Client: What are the two sequences?

Consultant: The target is a PIN domain-containing protein from Actinomycetota: MITTAIDSNILIDILFNDQEFAADSAAALTSSSMQGAVVICSVVIAEVAGYFPQAEAAQKFFSGIDAGITALDTKGAISAGQIWRHRSQKDRTRILPDYIVAAHAVEFADRLLTRDAGFTRMNVPGLVVVSPESLLA

The starting design is a 63-residue minibinder: MSVREIFKKAREELEKALKNGDVEEAKKIAVKAIKEMEEEAGRKFSENQVEFFSFILLKLAKQ

A model of the two together, with the target as the first chain:
Amino acid sequence: MITTAIDSNILIDILFNDQEFAADSAAALTSSSMQGAVVICSVVIAEVAGYFPQAEAAQKFFSGIDAGITALDTKGAISAGQIWRHRSQKDRTRILPDYIVAAHAVEFADRLLTRDAGFTRMNVPGLVVVSPESLLA
Amino acid sequence: MSVREIFKKAREELEKALKNGDVEEAKKIAVKAIKEMEEEAGRKFSENQVEFFSFILLKLAKQ
């Protein structure tokens, strides 16, 4: 049983039927739910929900995913902030919400599913990153 | 059949059925795809999972 945290770009690919990525992102999400639990950070929920015209539509979308654990606790949030503070100059444009997503995945999942390879470069201890391509291989 | 292959096949079949307005064929294709995913997983899906995977399949078919 493998618990997978889902990043925003996976859900956005599906929501907008991205011609290049939607099929692989959908297959990766489905495979993750077949392999174990799926968890989604509140930051990801907020970002994705912003693409819906009304809260009820967003709520319906998320109710179908059967996902758990959305909140990061105080300890995880402090850790995210400290890693963000000490990020390298090459990662200077990396925003704090990405570190919260990473910290949530470390605490509540075995891996983070994302198309953003930059997560591997953030130097978040314990973070395991998988792409749709690597997960489906 | 892999999950990727199940989605690709179902997407193509659903797209054709929806273009023809054949709602009953579209339902059959979606049910078949979900059963294939259950066979690949070796377990039954919950009602919420069936609804979500059906939604994903239809979303992908409409482009």
């Amino acid at each position: 049983m493998i618990t997978t945290a889902i990043d925003s770009n996976i859900l956005i690919d599906i929501l907008f039927n991205d011609q290049e990525f939607a099929a692989d992102s959908a297959a990766a999400l489905t495979s993750s739910s077949m392999q174990g639990a799926v968890v989604i950070c509140s930051v990801v929920i907020a970002e994705v929900a912003g693409y819906f015209p009304q809260a009820e539509a967003a709520q319906k979308f998320f109710s179908g995913i059967d996902a758990g654990i959305t909140a990061l606790d105080t300890k995880g949030a402090i850790s995210a902030g400290q890693i963000w503070r000490h990020r390298s100059q090459k990662d200077r444009t990396r925003i704090l919400p990405d570190y919260i997503v990473a910290a949530h995945a470390v605490e509540f999942a075995d891996r983070l599913l994302t198309r953003d390879a930059g997560f591997t470069r953030m130097n978040v201890p314990g973070l395991v990153v998988v792409s749709p391509e690597s997960l489906l291989a | 059949m892999s999950v990727r292959e199940i989605f690709k096949k179902a997407r193509e079949e659903l797209e054709k059925a929806l273009k023809n307005g054949d709602v009953e064929e579209a339902k059959k294709i979606a049910v078949k795809a979900i059963k294939e995913m259950e066979e690949e997983a070796g377990r039954k899906f919950s009602e919420n999972q069936v609804e979500f995977f059906s939604f994903i399949l239809l979303k992908l078919a409409k482009q």

Client: Where is the site?

Consultant: It is a mostly helical surface spanning target I14, much of A22 to Q35, F61, S63 to I65 and L136, plus loop residues M1 and N17. The starting design has no reliable placement on the target. All structures and outcomes here are computed, with no laboratory measurement.

Client: What does A41V+L60N do to the binder?

Consultant: It underperforms the start in silico. It enlarges a side chain in helix 2 and makes one in helix 3 polar, but neither design docks convincingly, so contacts cannot explain the decline.

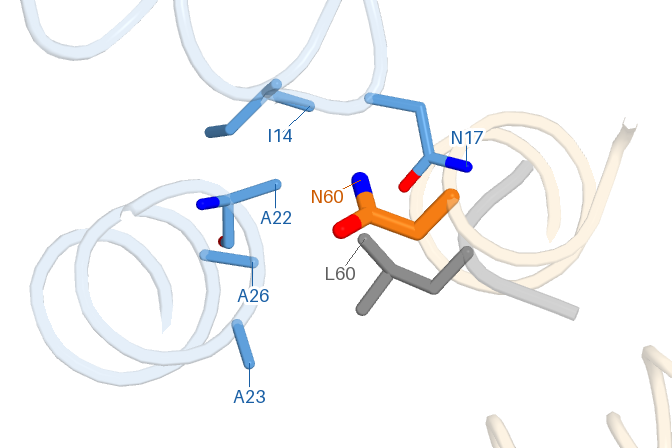
L60N near target I14, N17, A22, A23 and A26, with the old side chain gray, the new one orange and target residues blue. Throughout, dashed lines are the polar contacts of just the one model drawn; the description keeps to bonds found in a majority of the models.

Client: And I56V+L60Y, both in helix 3?

Consultant: This also underperforms in silico. One side chain shrinks and the other becomes aromatic, with the placement still uncertain.

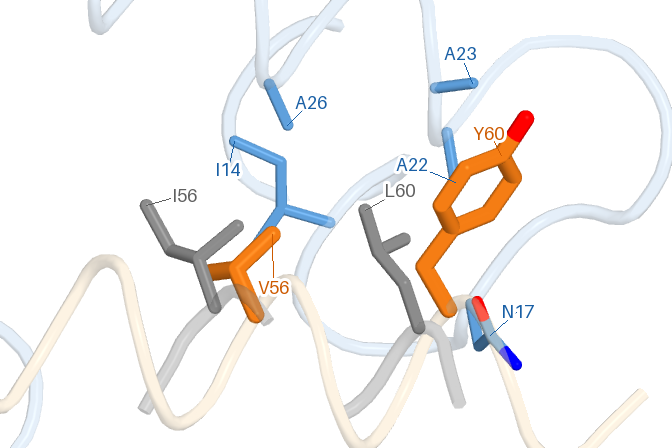
I56V+L60Y beside target I14, N17, A22, A23 and A26.

Client: What about F7W+Q63N?

Consultant: In silico it roughly matches the start, which we keep. A larger ring in helix 1 and a shorter terminal amide leave the docking unresolved.

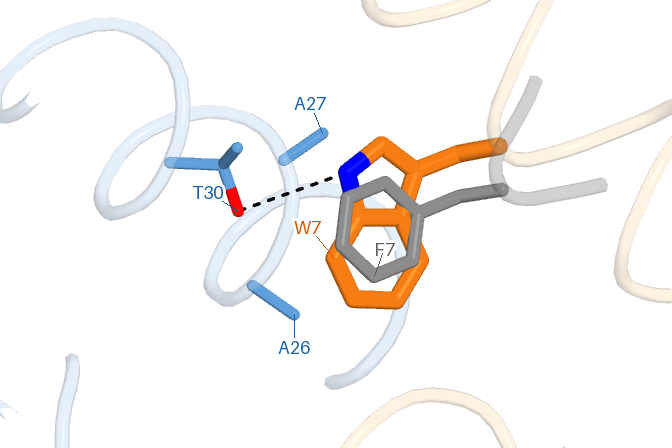
F7W with target A26, A27 and T30.

Client: How does F45W+F53M fare?

Consultant: The pair underperforms in silico. A loop ring grows and a helix 3 ring becomes a flexible chain, with no trustworthy contacts to say why that hurts.

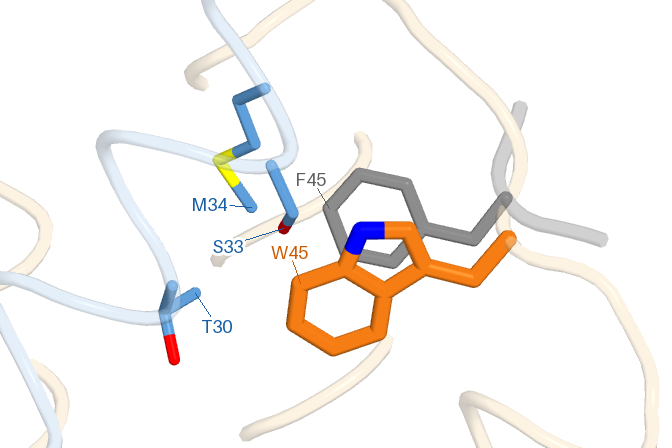
F45W near target T30, S33 and M34.

Client: And F52L+K59M?

Consultant: It is about level in silico, so the start stays. Helix 3 loses a ring and a charge without finding a definite position.

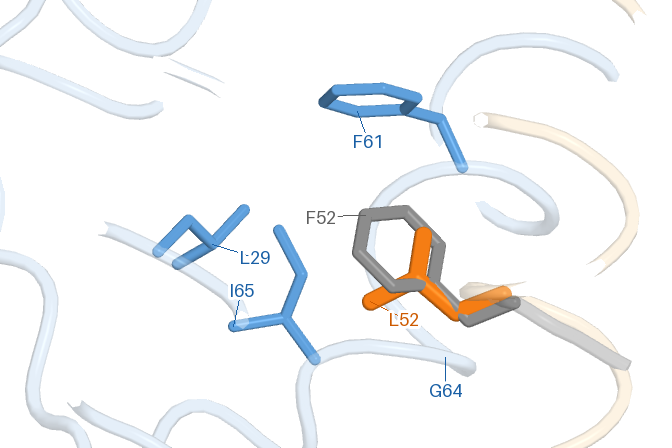
F52L beside target L29, F61, G64 and I65.

Client: What happens with F7A+R43I?

Consultant: There is little change in silico, and neither edit is kept. Removing the helix 1 ring and a loop charge tells us little while the binder remains unplaced.

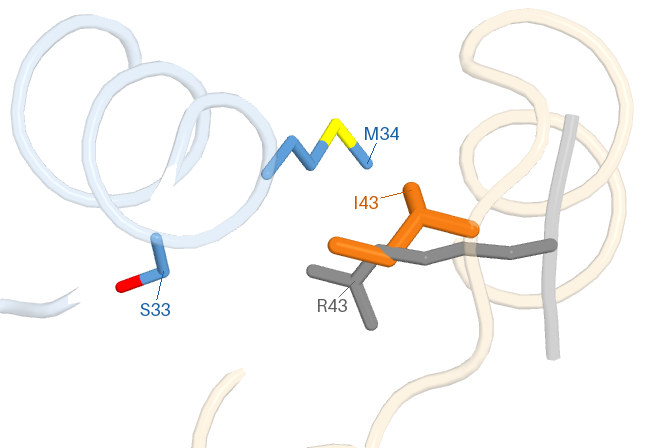
R43I with target S33 and M34.

Client: What about K8Y+F55W?

Consultant: It outperforms the start in silico and becomes the best design so far. A credible complex now appears. In helix 1, Y8 rests on target A23 and hydrogen-bonds to target D24, including its backbone. In helix 3, W55 lies against target F61. Tyrosine offers a packing surface and a hydrogen-bond donor, while tryptophan suits an aromatic neighbor, so either or both may anchor the binder.

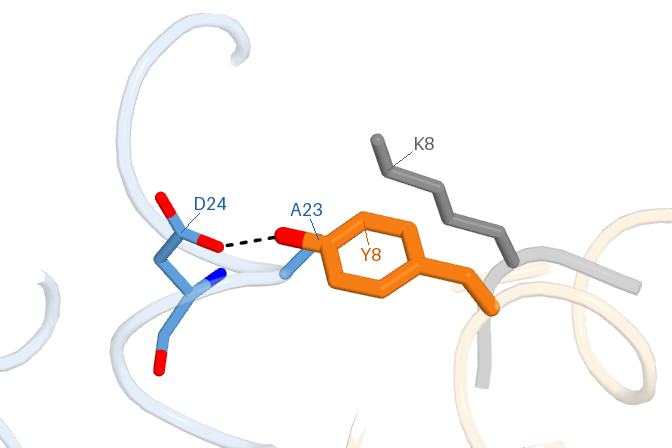
K8Y beside target A23 and D24.

Client: From there, L60F+Q63R?

Consultant: That step underperforms in silico. Binder L60 sits against target N17 and A22, with a backbone hydrogen bond to N17, and the terminal Q63 grazes N17. After the edits, the placement is uncertain again. A rigid ring may fit poorly where leucine sits, though arginine could also be responsible.

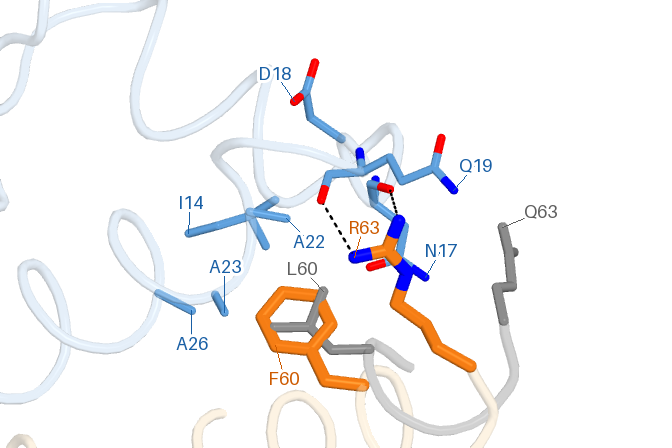
L60F+Q63R with target I14, N17, D18, Q19, A22, A23 and A26.

Client: How about N20R+M37V?

Consultant: It outperforms the best design so far by a wide margin in silico, and both edits carry forward. Their own contacts do not explain this. Position 20, in helix 1, has no lasting target contact either way. In helix 2, M37 packs against target M34, whereas V37 only brushes target T30 and M34.

Elsewhere, binder V3 gains target A27, and binder F7 shifts from target A23 to T30. Binder K59 gains a backbone hydrogen bond to target N17, while binder L60 stops packing there. The smaller valine may let the binder settle differently, but its effect is not isolated.

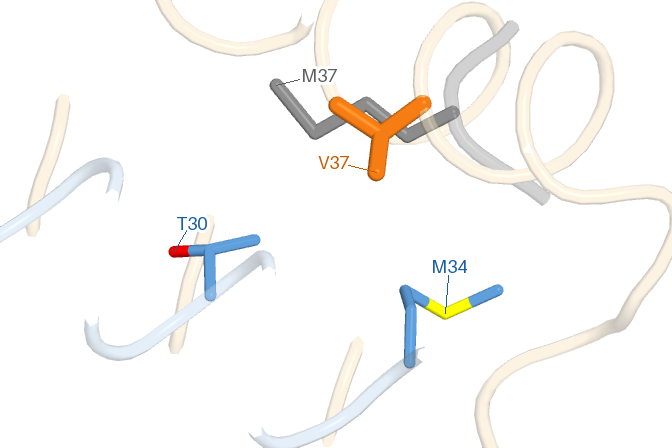
M37V near target T30 and M34.

Client: And F7I+F45L?

Consultant: In silico it underperforms badly. Binder F7 spans target A26, A27 and T30, but isoleucine keeps only A27. Binder F45 covers target T30, S33 and M34, but leucine keeps only M34. Binder V37 gains packing on target M34, and binder V3 loses target S31. Broad rings probably cover these small target side chains better than branched ones do.

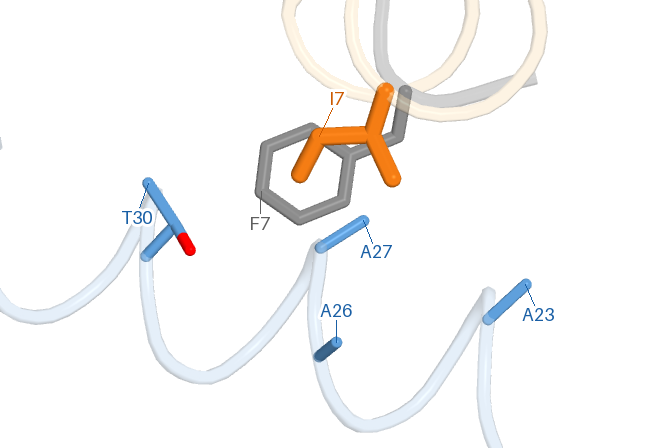
F7I with target A23, A26, A27 and T30.

Client: What does R43M+F53L do?

Consultant: It heavily underperforms the best design so far in silico. Binder R43 lies against target M1 and M34 and hydrogen-bonds to the M34 backbone. Methionine cannot donate that side-chain bond and retains only the M34 packing. Binder F53 covers target L29, T30 and S33, while leucine reaches only T30. Binder F45 also loses target T30 and S33, suggesting a wider disturbance that new contacts from binder V3 and L60 do not offset.

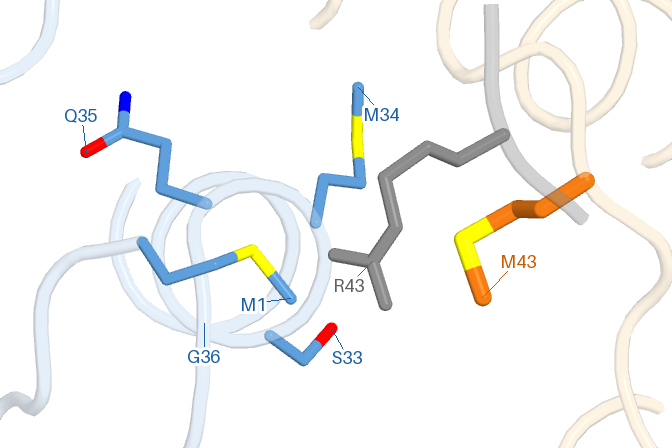
R43M near target M1, S33, M34, Q35 and G36.

Client: What about N48R+K59L, in helix 3?

Consultant: This pair outperforms in silico and is now the best design so far. Binder N48 has no persistent contact, and R48 just grazes target S63. Binder K59 packs on target L15 and hydrogen-bonds to the L15 backbone and to target N17, whereas L59 only skims N17. Those losses do not explain a gain. However, binder L60 adds packing on target A23 and A26, so the helix end may seat better, even as binder V3 loses target S31.

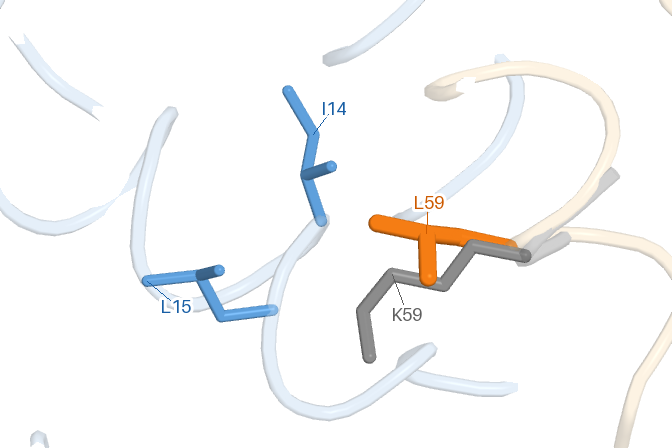
K59L beside target I14 and L15.

Client: And V3I+F45L?

Consultant: The design underperforms sharply in silico. In helix 1, V3 touches target A27 and L136, while the larger isoleucine meets target S31 instead. Leucine at binder 45 keeps target S33 and M34 but loses T30, and binder V37 gains packing on target M34. Both steps containing F45L lose that T30 contact, which suggests the ring matters, though each includes another edit.

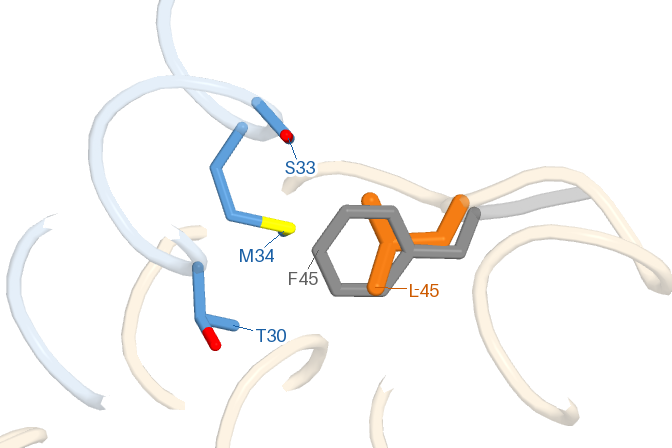
F45L with target T30, S33 and M34.

Client: How does F7K+F45I compare?

Consultant: It underperforms by a large margin in silico, and no dependable docking remains. Both replaced rings pack against target T30. Lysine brings charge to the largely nonpolar patch at target A26 and A27, and isoleucine probably cannot cover target T30, S33 and M34 together.

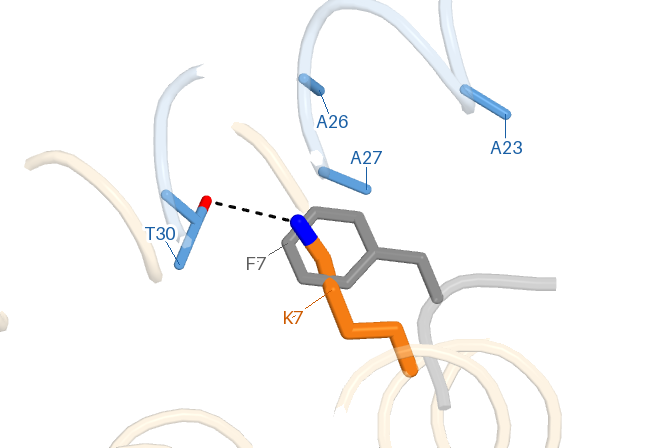
F7K near target A23, A26, A27 and T30.

Client: What about L59G+L60Y?

Consultant: In silico this greatly underperforms, and the placement again becomes unreliable. Binder L59 hardly contacts the target, but glycine may loosen helix 3. Binder L60 nestles against target A22, A23 and A26 while its backbone bonds to target N17, a fit that tyrosine may be too bulky to preserve.

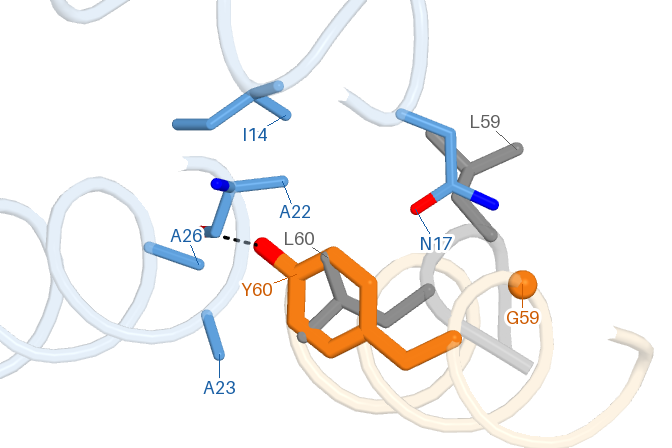
L59G+L60Y with target I14, N17, A22, A23 and A26.

Client: And F45E+F53S?

Consultant: It also underperforms severely in silico, with no clear bound arrangement. The two phenylalanines together cover target L29, T30, S33 and M34. A charged glutamate and a small serine probably remove too much nonpolar surface.

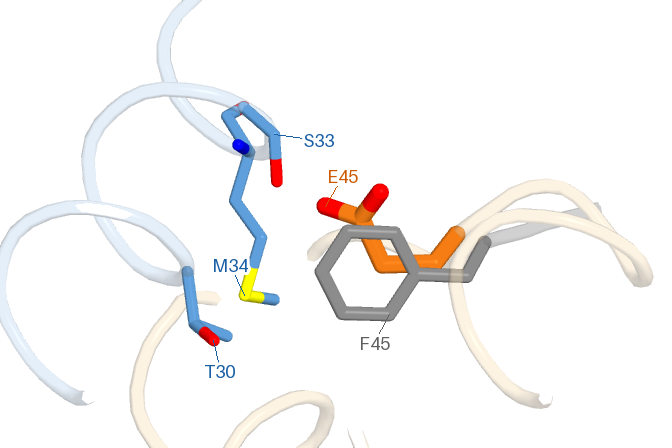
F45E beside target T30, S33 and M34.

Client: Which design is best overall?

Consultant: The one carrying K8Y+F55W, N20R+M37V and N48R+K59L. It far outperforms the start in silico and has a confidently predicted interface: MSVREIFYKAREELEKALKRGDVEEAKKIAVKAIKEVEEEAGRKFSERQVEFFSWILLLLAKQ

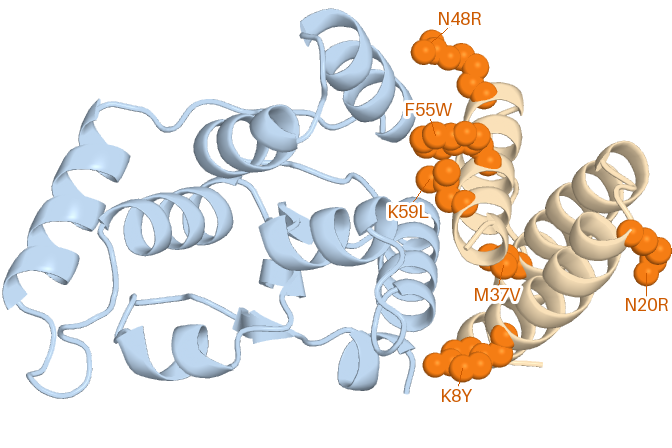
The whole final complex, with the target pale blue, the binder pale orange and side chains that differ from the start as orange spheres.

Client: So what does this target want from a binder?

Consultant: The predictions favor broad nonpolar coverage, with binder phenylalanines at 7, 45 and 53 over the target helix from A26 to M34. Binder F52 and W55 cover target F61, and aliphatic binder V3, I56 and L60 meet target A27, I14 and the A22 to A26 patch, respectively. Polar anchors complete the interface: binder Y8 hydrogen-bonds to target D24, binder R4 forms a salt bridge with it, and binder R43 bonds to the target M34 backbone.

The predictions argue against smaller or polar replacements for those three phenylalanines once the binder is seated, rings or asparagine at binder 60, and possibly losing arginine at binder 43. Every step changes two residues, so each single-position preference remains an inference.